The target is a flavin reductase from Paracoccaceae.

Target sequence, possibly a single domain of the protein: MHSQDFPTLDPMLFRSLIGRFATGVAVILAKDDDRPCGMTVNSLTSVSLDPTLLLFCARNESRSADTVLRVGRFSVNILKRDQTEISNAFSGRGDVASVPLLRDRGFLRLADASAVFLCDLHEVFPGGDHRIILGRPVHMEAPEGQVDPLLFIGGQYAQLPKPPTDRLTC

Starting minibinder sequence: MPIDVDKLEEDADELAEERREAGLDDPDKPLNPYYYVAYVAVQNGADHDEAKEAAYEIADRKGIEQPLDFFFQ

The structures described here are computed, and every reported change in binding is a prediction rather than a measurement.

The first step combines p.Tyr56Asp and p.Pro67Trp, and the thing to know about this pair is that it weakens the predicted interaction with the target. In the starting binder, Tyr56 in helix 3 lies against target Gly92 and Arg93, while Pro67, in the C-terminal loop, rests on target Phe152 and Tyr157. Aspartate removes a broad ring, and tryptophan replaces a compact, rigid residue with a bulky one. The variant cannot be placed reliably on the target, and either change could be responsible.

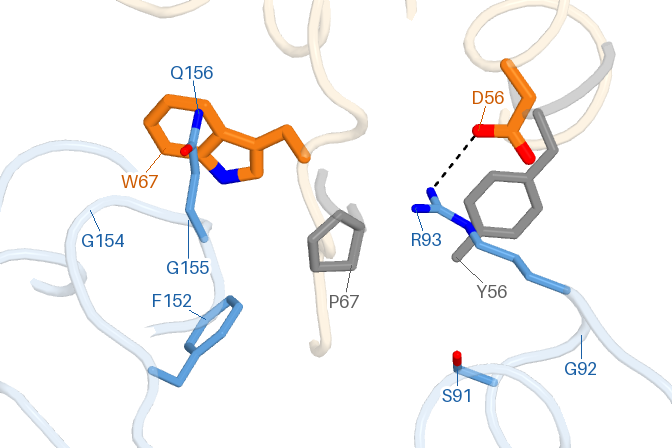
Binder changes p.Pro67Trp and p.Tyr56Asp near target Gly92, Arg93 and Phe152, with old side chains in gray, new ones in orange and target residues in blue. Each close-up shows one of several predicted models, with close polar atoms joined by dashes; the text counts only contacts that most of the models share.

The p.Leu68His variant is predicted to engage the target less strongly than the starting design, which remains the best so far. Binder Leu68, in the same loop, only grazes target Phe152, yet histidine here leaves the binding mode uncertain. So light a contact does little to explain the result.

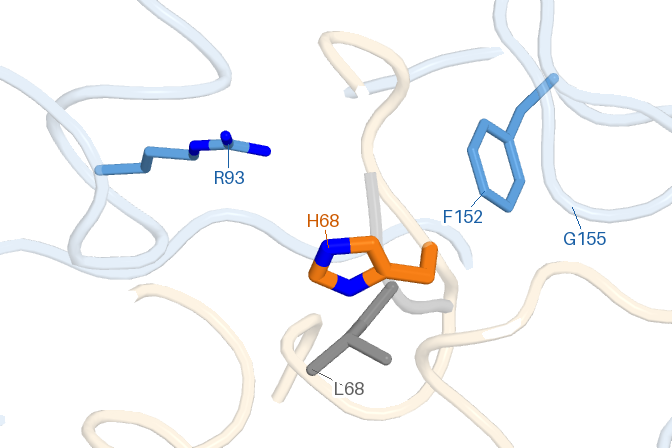
Binder change p.Leu68His with target Arg93, Phe152 and Gly155.

With p.Leu24Phe and p.Tyr56Arg, the binder underperforms the starting design in the prediction. Binder Leu24, in the loop after helix 1, has only a marginal contact with target Leu13. Arginine at binder position 56 would put a positive charge beside target Arg93, a plausible liability, but no dependable complex emerges and the two changes cannot be separated.

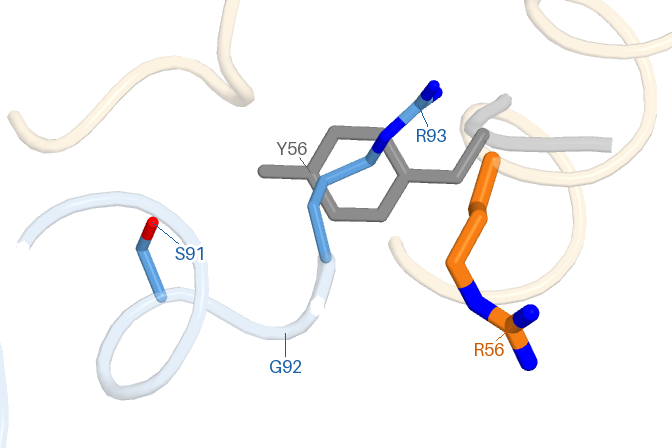
Binder change p.Tyr56Arg with target Ser91, Gly92 and Arg93.

The predicted effect of p.Val40Arg on binding is positive. Neither valine nor arginine at this helix 2 position holds a steady contact with the target, so the benefit appears indirect. Binder Leu15 and Arg19 now settle against target Met12, and binder Tyr36 reaches target Pro11. Meanwhile, binder Tyr39 leaves target Met12, Asp69 leaves target Phe152, and Phe71 leaves target Phe14. The binder seems to sit differently on the target, and Arg40 is carried forward.

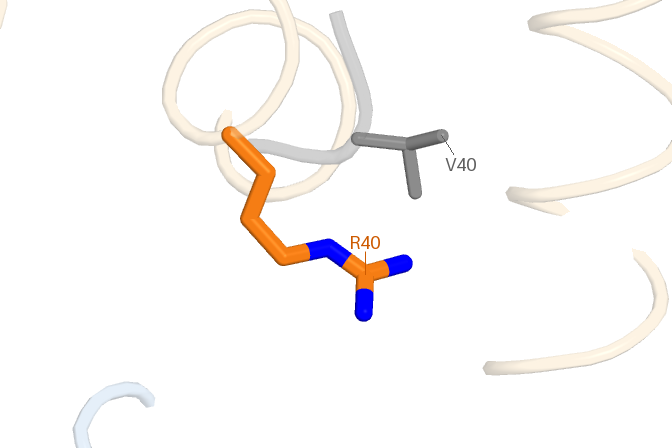
Binder change p.Val40Arg, with the old binder laid onto the new pose and no target residue close enough to be drawn.

The next step repeats p.Leu68His, now alongside Arg40, and the change greatly weakens the predicted interaction. Here binder Leu68 just brushes target Ser91, and the histidine variant again has no well-defined position on the target. The leucine may help shape the binder's loop in a way that a polar ring cannot.

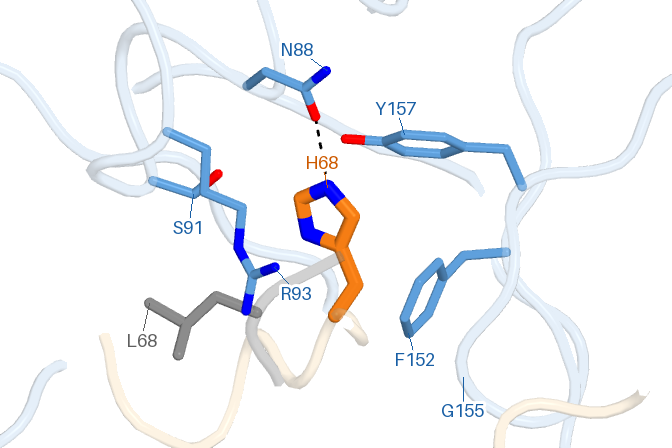
Binder change p.Leu68His with target residues including Ser91, Arg93 and Phe152.

The variant carrying p.Lys29Arg and p.Asn32Asp is predicted to engage the target more strongly than the best design so far. Binder Lys29, in the loop before helix 2, has no lasting contact, whereas arginine lies against target Ser16. At the start of helix 2, binder Asn32 skims target Met12, and aspartate also skims target Arg15, whose charge it complements. Binder Asp26 gains a hydrogen bond to target Ser16, while the backbone of binder Ile64 loses one to target Arg93. Both changes are kept, with the credit undivided.

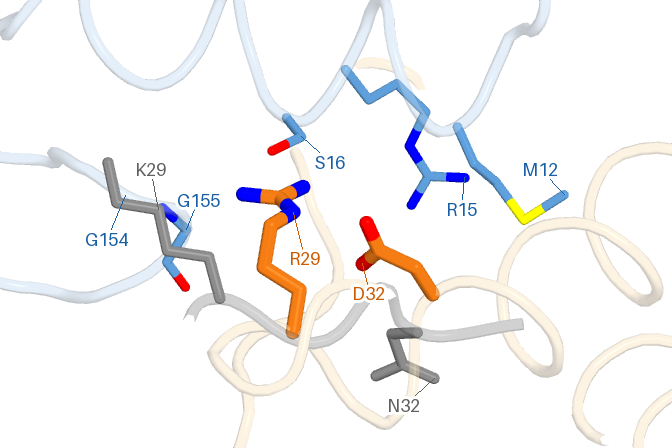
Binder changes p.Lys29Arg and p.Asn32Asp near target Met12, Arg15 and Ser16, with the old binder laid onto the new pose.

Assessed with p.Tyr35Trp, p.Tyr36Phe, p.Asp47Glu and p.Gln73Tyr together, the binder is predicted to underperform the best design so far. In helix 2, Trp35 adds a contact with target Arg15, and Phe36 preserves those with target Pro11 and Met12. In the following loop, Glu47 retains the salt bridge to target Arg63. The binder's terminal Gln73, however, lies against target Met39 and Ser91 and shares a backbone hydrogen bond with target Arg59, and tyrosine trades these for a backbone hydrogen bond to target His130. Binder Gln43 also loses its hydrogen bond to target Asp129. These losses may matter, but no single change can be blamed.

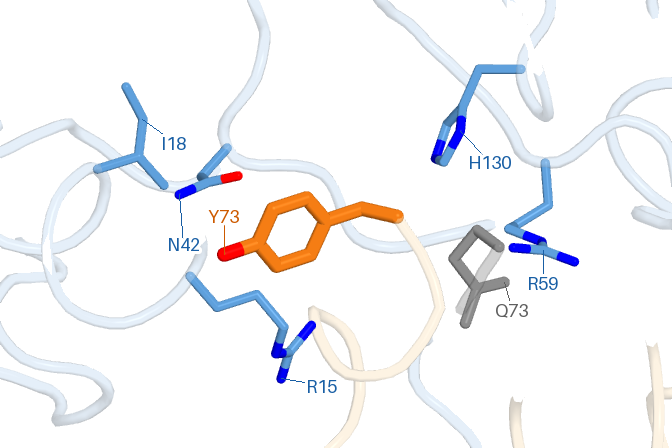
Binder change p.Gln73Tyr near target Arg15, Arg59 and His130, with the old binder laid onto the new pose.

The effect of p.Phe71Thr on predicted binding is strongly negative. Binder Phe71, near the end of the C-terminal loop, presses against target Arg15 and His130, and its backbone hydrogen-bonds to that histidine. With threonine, the model finds no convincing arrangement of the complex. A small, polar, branched side chain probably cannot replace the ring's broad surface.

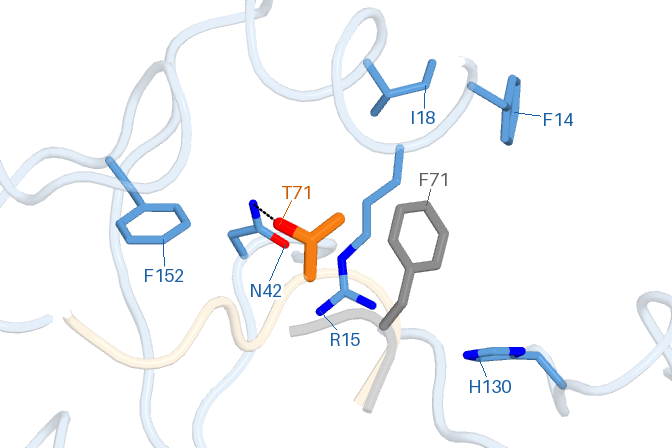
Binder change p.Phe71Thr with target residues including Phe14, Arg15 and His130.

The combination of p.Leu15Tyr, p.Arg19Gln, p.Tyr56Ala and p.Asp69Asn sharply weakens the predicted interaction. Binder Leu15 and Arg19, both in helix 1, contact target Met12. Binder Arg19 also forms a salt bridge with target Asp10, as does the loop residue Asp69 with target Arg15. The two amides remove the charges needed for those bridges, and alanine strips away the ring covering target Gly92 and Arg93. The variant has no reliable placement, and the cost of each change is unresolved.

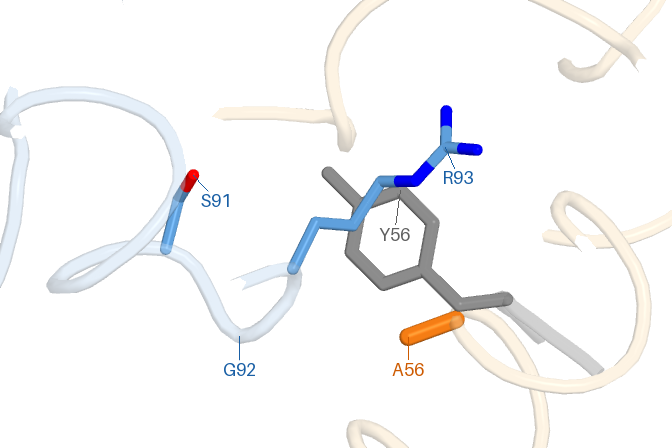
Binder change p.Tyr56Ala with target Ser91, Gly92 and Arg93.

The p.Tyr56Trp variant is expected to engage the target more strongly than the best design so far. Tryptophan keeps the contacts with target Gly92 and Arg93, extends to target Asn88 and hydrogen-bonds to the backbone of target Ser91. Its larger ring and NH donor appear well suited to the exposed backbone around a glycine. This reading fits the aspartate, arginine and alanine variants, although each includes other changes. Binder Glu65 gains a backbone hydrogen bond to target Gln156, Leu68 settles on target Ser91 and Asp69 on target Arg15, while Phe70 loses touch with target Val41. Trp56 is retained.

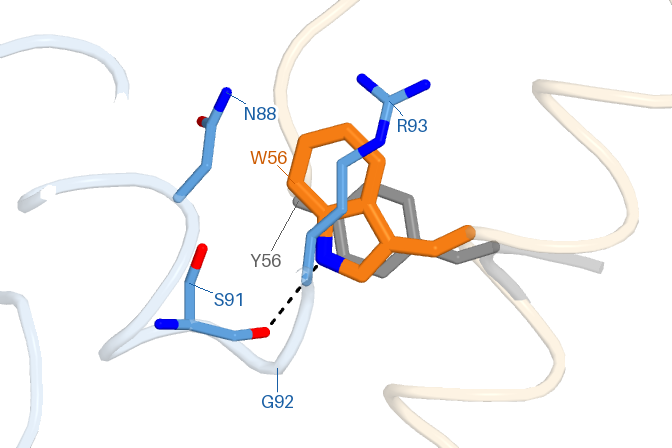
Binder change p.Tyr56Trp with target Asn88, Ser91, Gly92 and Arg93.

With p.Tyr39Asp, p.Gln43Glu, p.Phe72Leu and p.Gln73Phe, the binder is predicted to outperform the best design so far. In helix 2, Tyr39 contacts target Arg59 and His130, and both it and Gln43 hydrogen-bond to target Asp129. Their acidic replacements each form a salt bridge with target Arg59, at the price of sitting near the like charge of target Asp129.

At the binder's C-terminus, Phe72 scarcely reaches target Arg59, whereas leucine rests on target Arg15. Phe73 gives up the glutamine's hydrogen bonds to the backbone of target Thr40, Arg59 and Phe90, and only brushes target His130. Binder Phe70 regains target Val41. The new salt bridges may outweigh the losses, but no change is tested alone, and all four go forward.

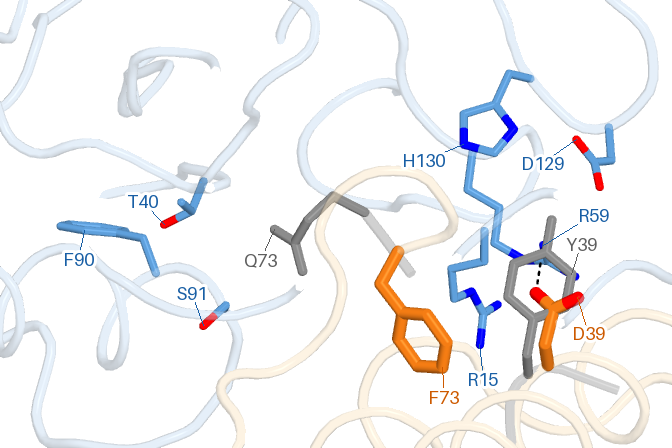
Binder changes p.Gln73Phe and p.Tyr39Asp with target residues including Thr40, Arg59, Asp129 and His130.

The predicted effect of p.Val42Tyr on binding is markedly negative. At this helix 2 position, both side chains lie against target Arg59 and Glu61. Elsewhere, binder Tyr35, Asp47 and Lys52 gain contacts with target Arg15, Arg63 and Ser91, respectively, but binder Asp49 loses its salt bridge to target Arg63 and Trp56 loses target Asn88. The larger ring may displace the binder from a fit that valine permits.

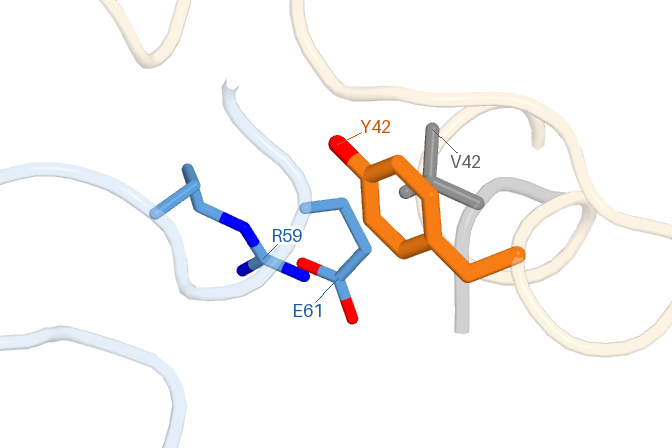
Binder change p.Val42Tyr with target Arg59 and Glu61.

The thing to know about p.Leu68Thr is that it greatly weakens the modelled interaction. Binder Leu68 lightly touches target Ser91 and Phe152, while threonine lightly touches target Phe152 and Gly155. Binder Glu65 loses its backbone hydrogen bond to target Gln156, and Phe70 loses target Val41. Together with the histidine results, this suggests that the hydrophobic leucine supports the loop and so positions its neighbors.

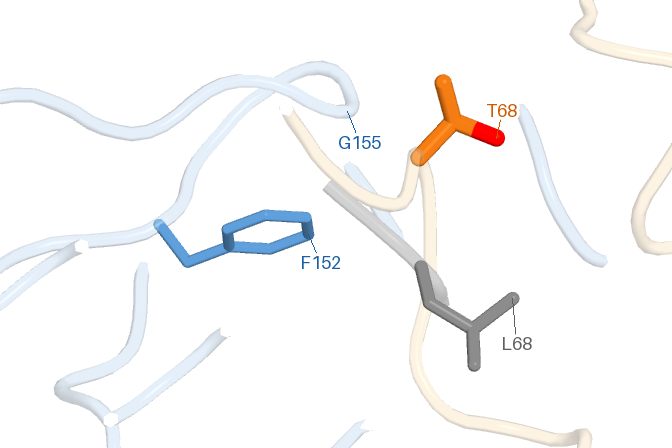
Binder change p.Leu68Thr near target Phe152 and Gly155, with the old binder laid onto the new pose.

The variant with p.Asp26Gly, p.Arg29Asn, p.Arg40Tyr and p.Glu53Phe is predicted to engage the target far less strongly than the best design so far. The first two changes replace the binder loop side chains that hydrogen-bond to and lie against target Ser16. Binder Arg40 by now sits near the like charge of target Arg59, and Glu53 in helix 3 just reaches target Gly92. Any relief from removing that repulsion fails to rescue the set, which yields no trustworthy complex in which to trace the cause.

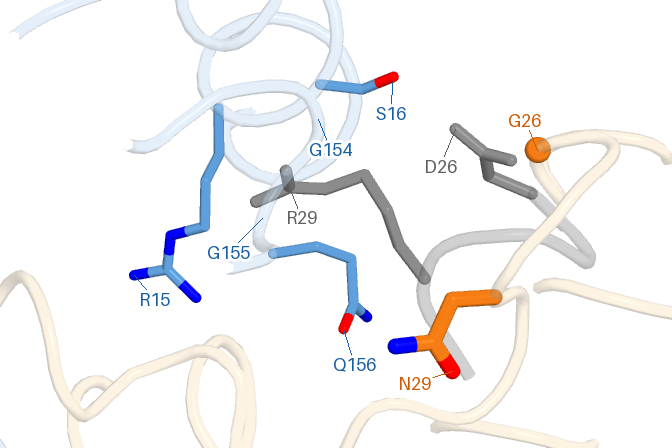
Binder changes p.Arg29Asn and p.Asp26Gly near target Arg15 and Ser16, with the variant laid onto the earlier design's pose.

Assessed with p.Tyr36Phe alone, the binder falls far short of the best design so far in predicted binding. Both rings at this helix 2 position contact target Pro11 and Met12, and the only other difference is that binder Asp39 is no longer close to target Asp129. The contacts do not explain why losing the hydroxyl costs so much, although the same change is also part of the unfavorable set containing p.Gln73Tyr.

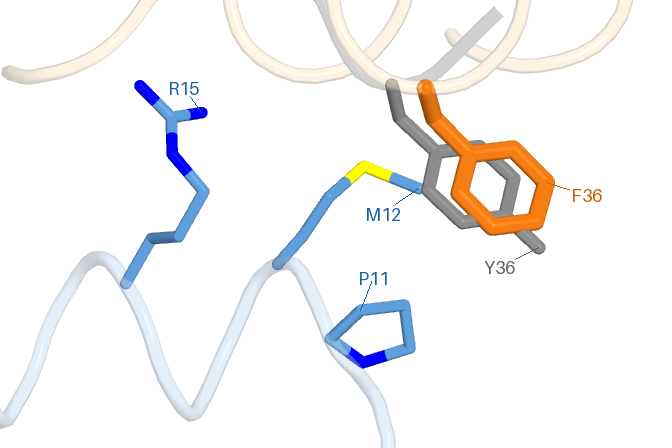
Binder change p.Tyr36Phe with target Pro11, Met12 and Arg15.

The effect of p.Arg19His on computed binding is strongly negative. Histidine preserves this helix 1 position's contact with target Met12 but loses the salt bridge to target Asp10, probably because it is shorter and mostly uncharged. The binder also loses the backbone hydrogen bond from Glu65 to target Gln156 and the contact of Phe70 with target Val41. A need for positive charge here is consistent with the earlier glutamine variant.

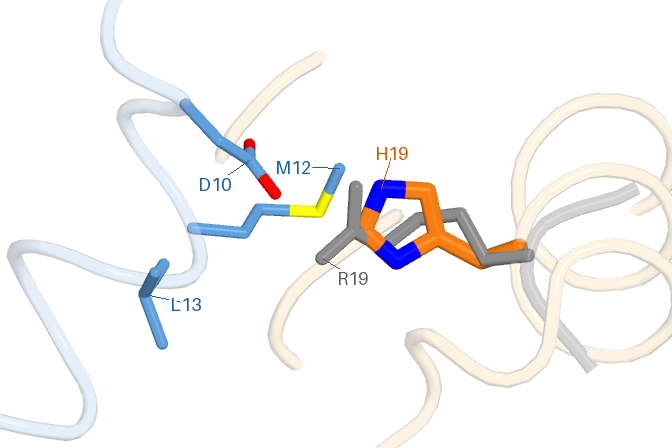
Binder change p.Arg19His with target Asp10, Met12 and Leu13.

The best design overall carries p.Lys29Arg, p.Asn32Asp, p.Tyr39Asp, p.Val40Arg, p.Gln43Glu, p.Tyr56Trp, p.Phe72Leu and p.Gln73Phe. It is predicted to bind far better than the starting design, and its interface is modelled with confidence.

Final minibinder sequence: MPIDVDKLEEDADELAEERREAGLDDPDRPLDPYYYVADRAVENGADHDEAKEAAWEIADRKGIEQPLDFFLF

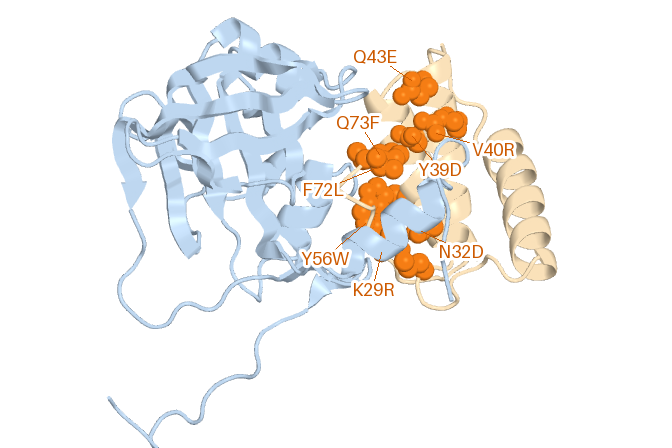
The final complex, with the target in pale blue, the binder in pale orange and side chains that differ from the start as orange spheres.

Against this target, the predictions favor a binder that surrounds target Met12 with Leu15, Arg19, Pro33 and Tyr36, with the long, positive Arg19 also reaching target Asp10. Binder Asp26 and Arg29 meet target Ser16. Acidic side chains answer the target's arginines: binder Asp39 and Glu43 pair with Arg59, Asp47 and Asp49 with Arg63, Asp60 with Arg93, and Asp69 with Arg15, although none is tested alone. Binder position 56 favors tryptophan over the target loop at Gly92, and position 40 favors arginine over valine, apparently indirectly. In the binder's C-terminal loop, Pro67 and Phe70 cover target Phe152 and Tyr157, the aromatic Phe71 meets target Phe14, and Leu72 meets target Arg15.

The predictions disfavor histidine or threonine at binder position 68, threonine at 71, histidine at 19, a bulky tyrosine at 42 and loss of the hydroxyl at 36. They also caution against treating a residue as free to vary because it hardly touches the target, or a change as harmless because its contacts survive.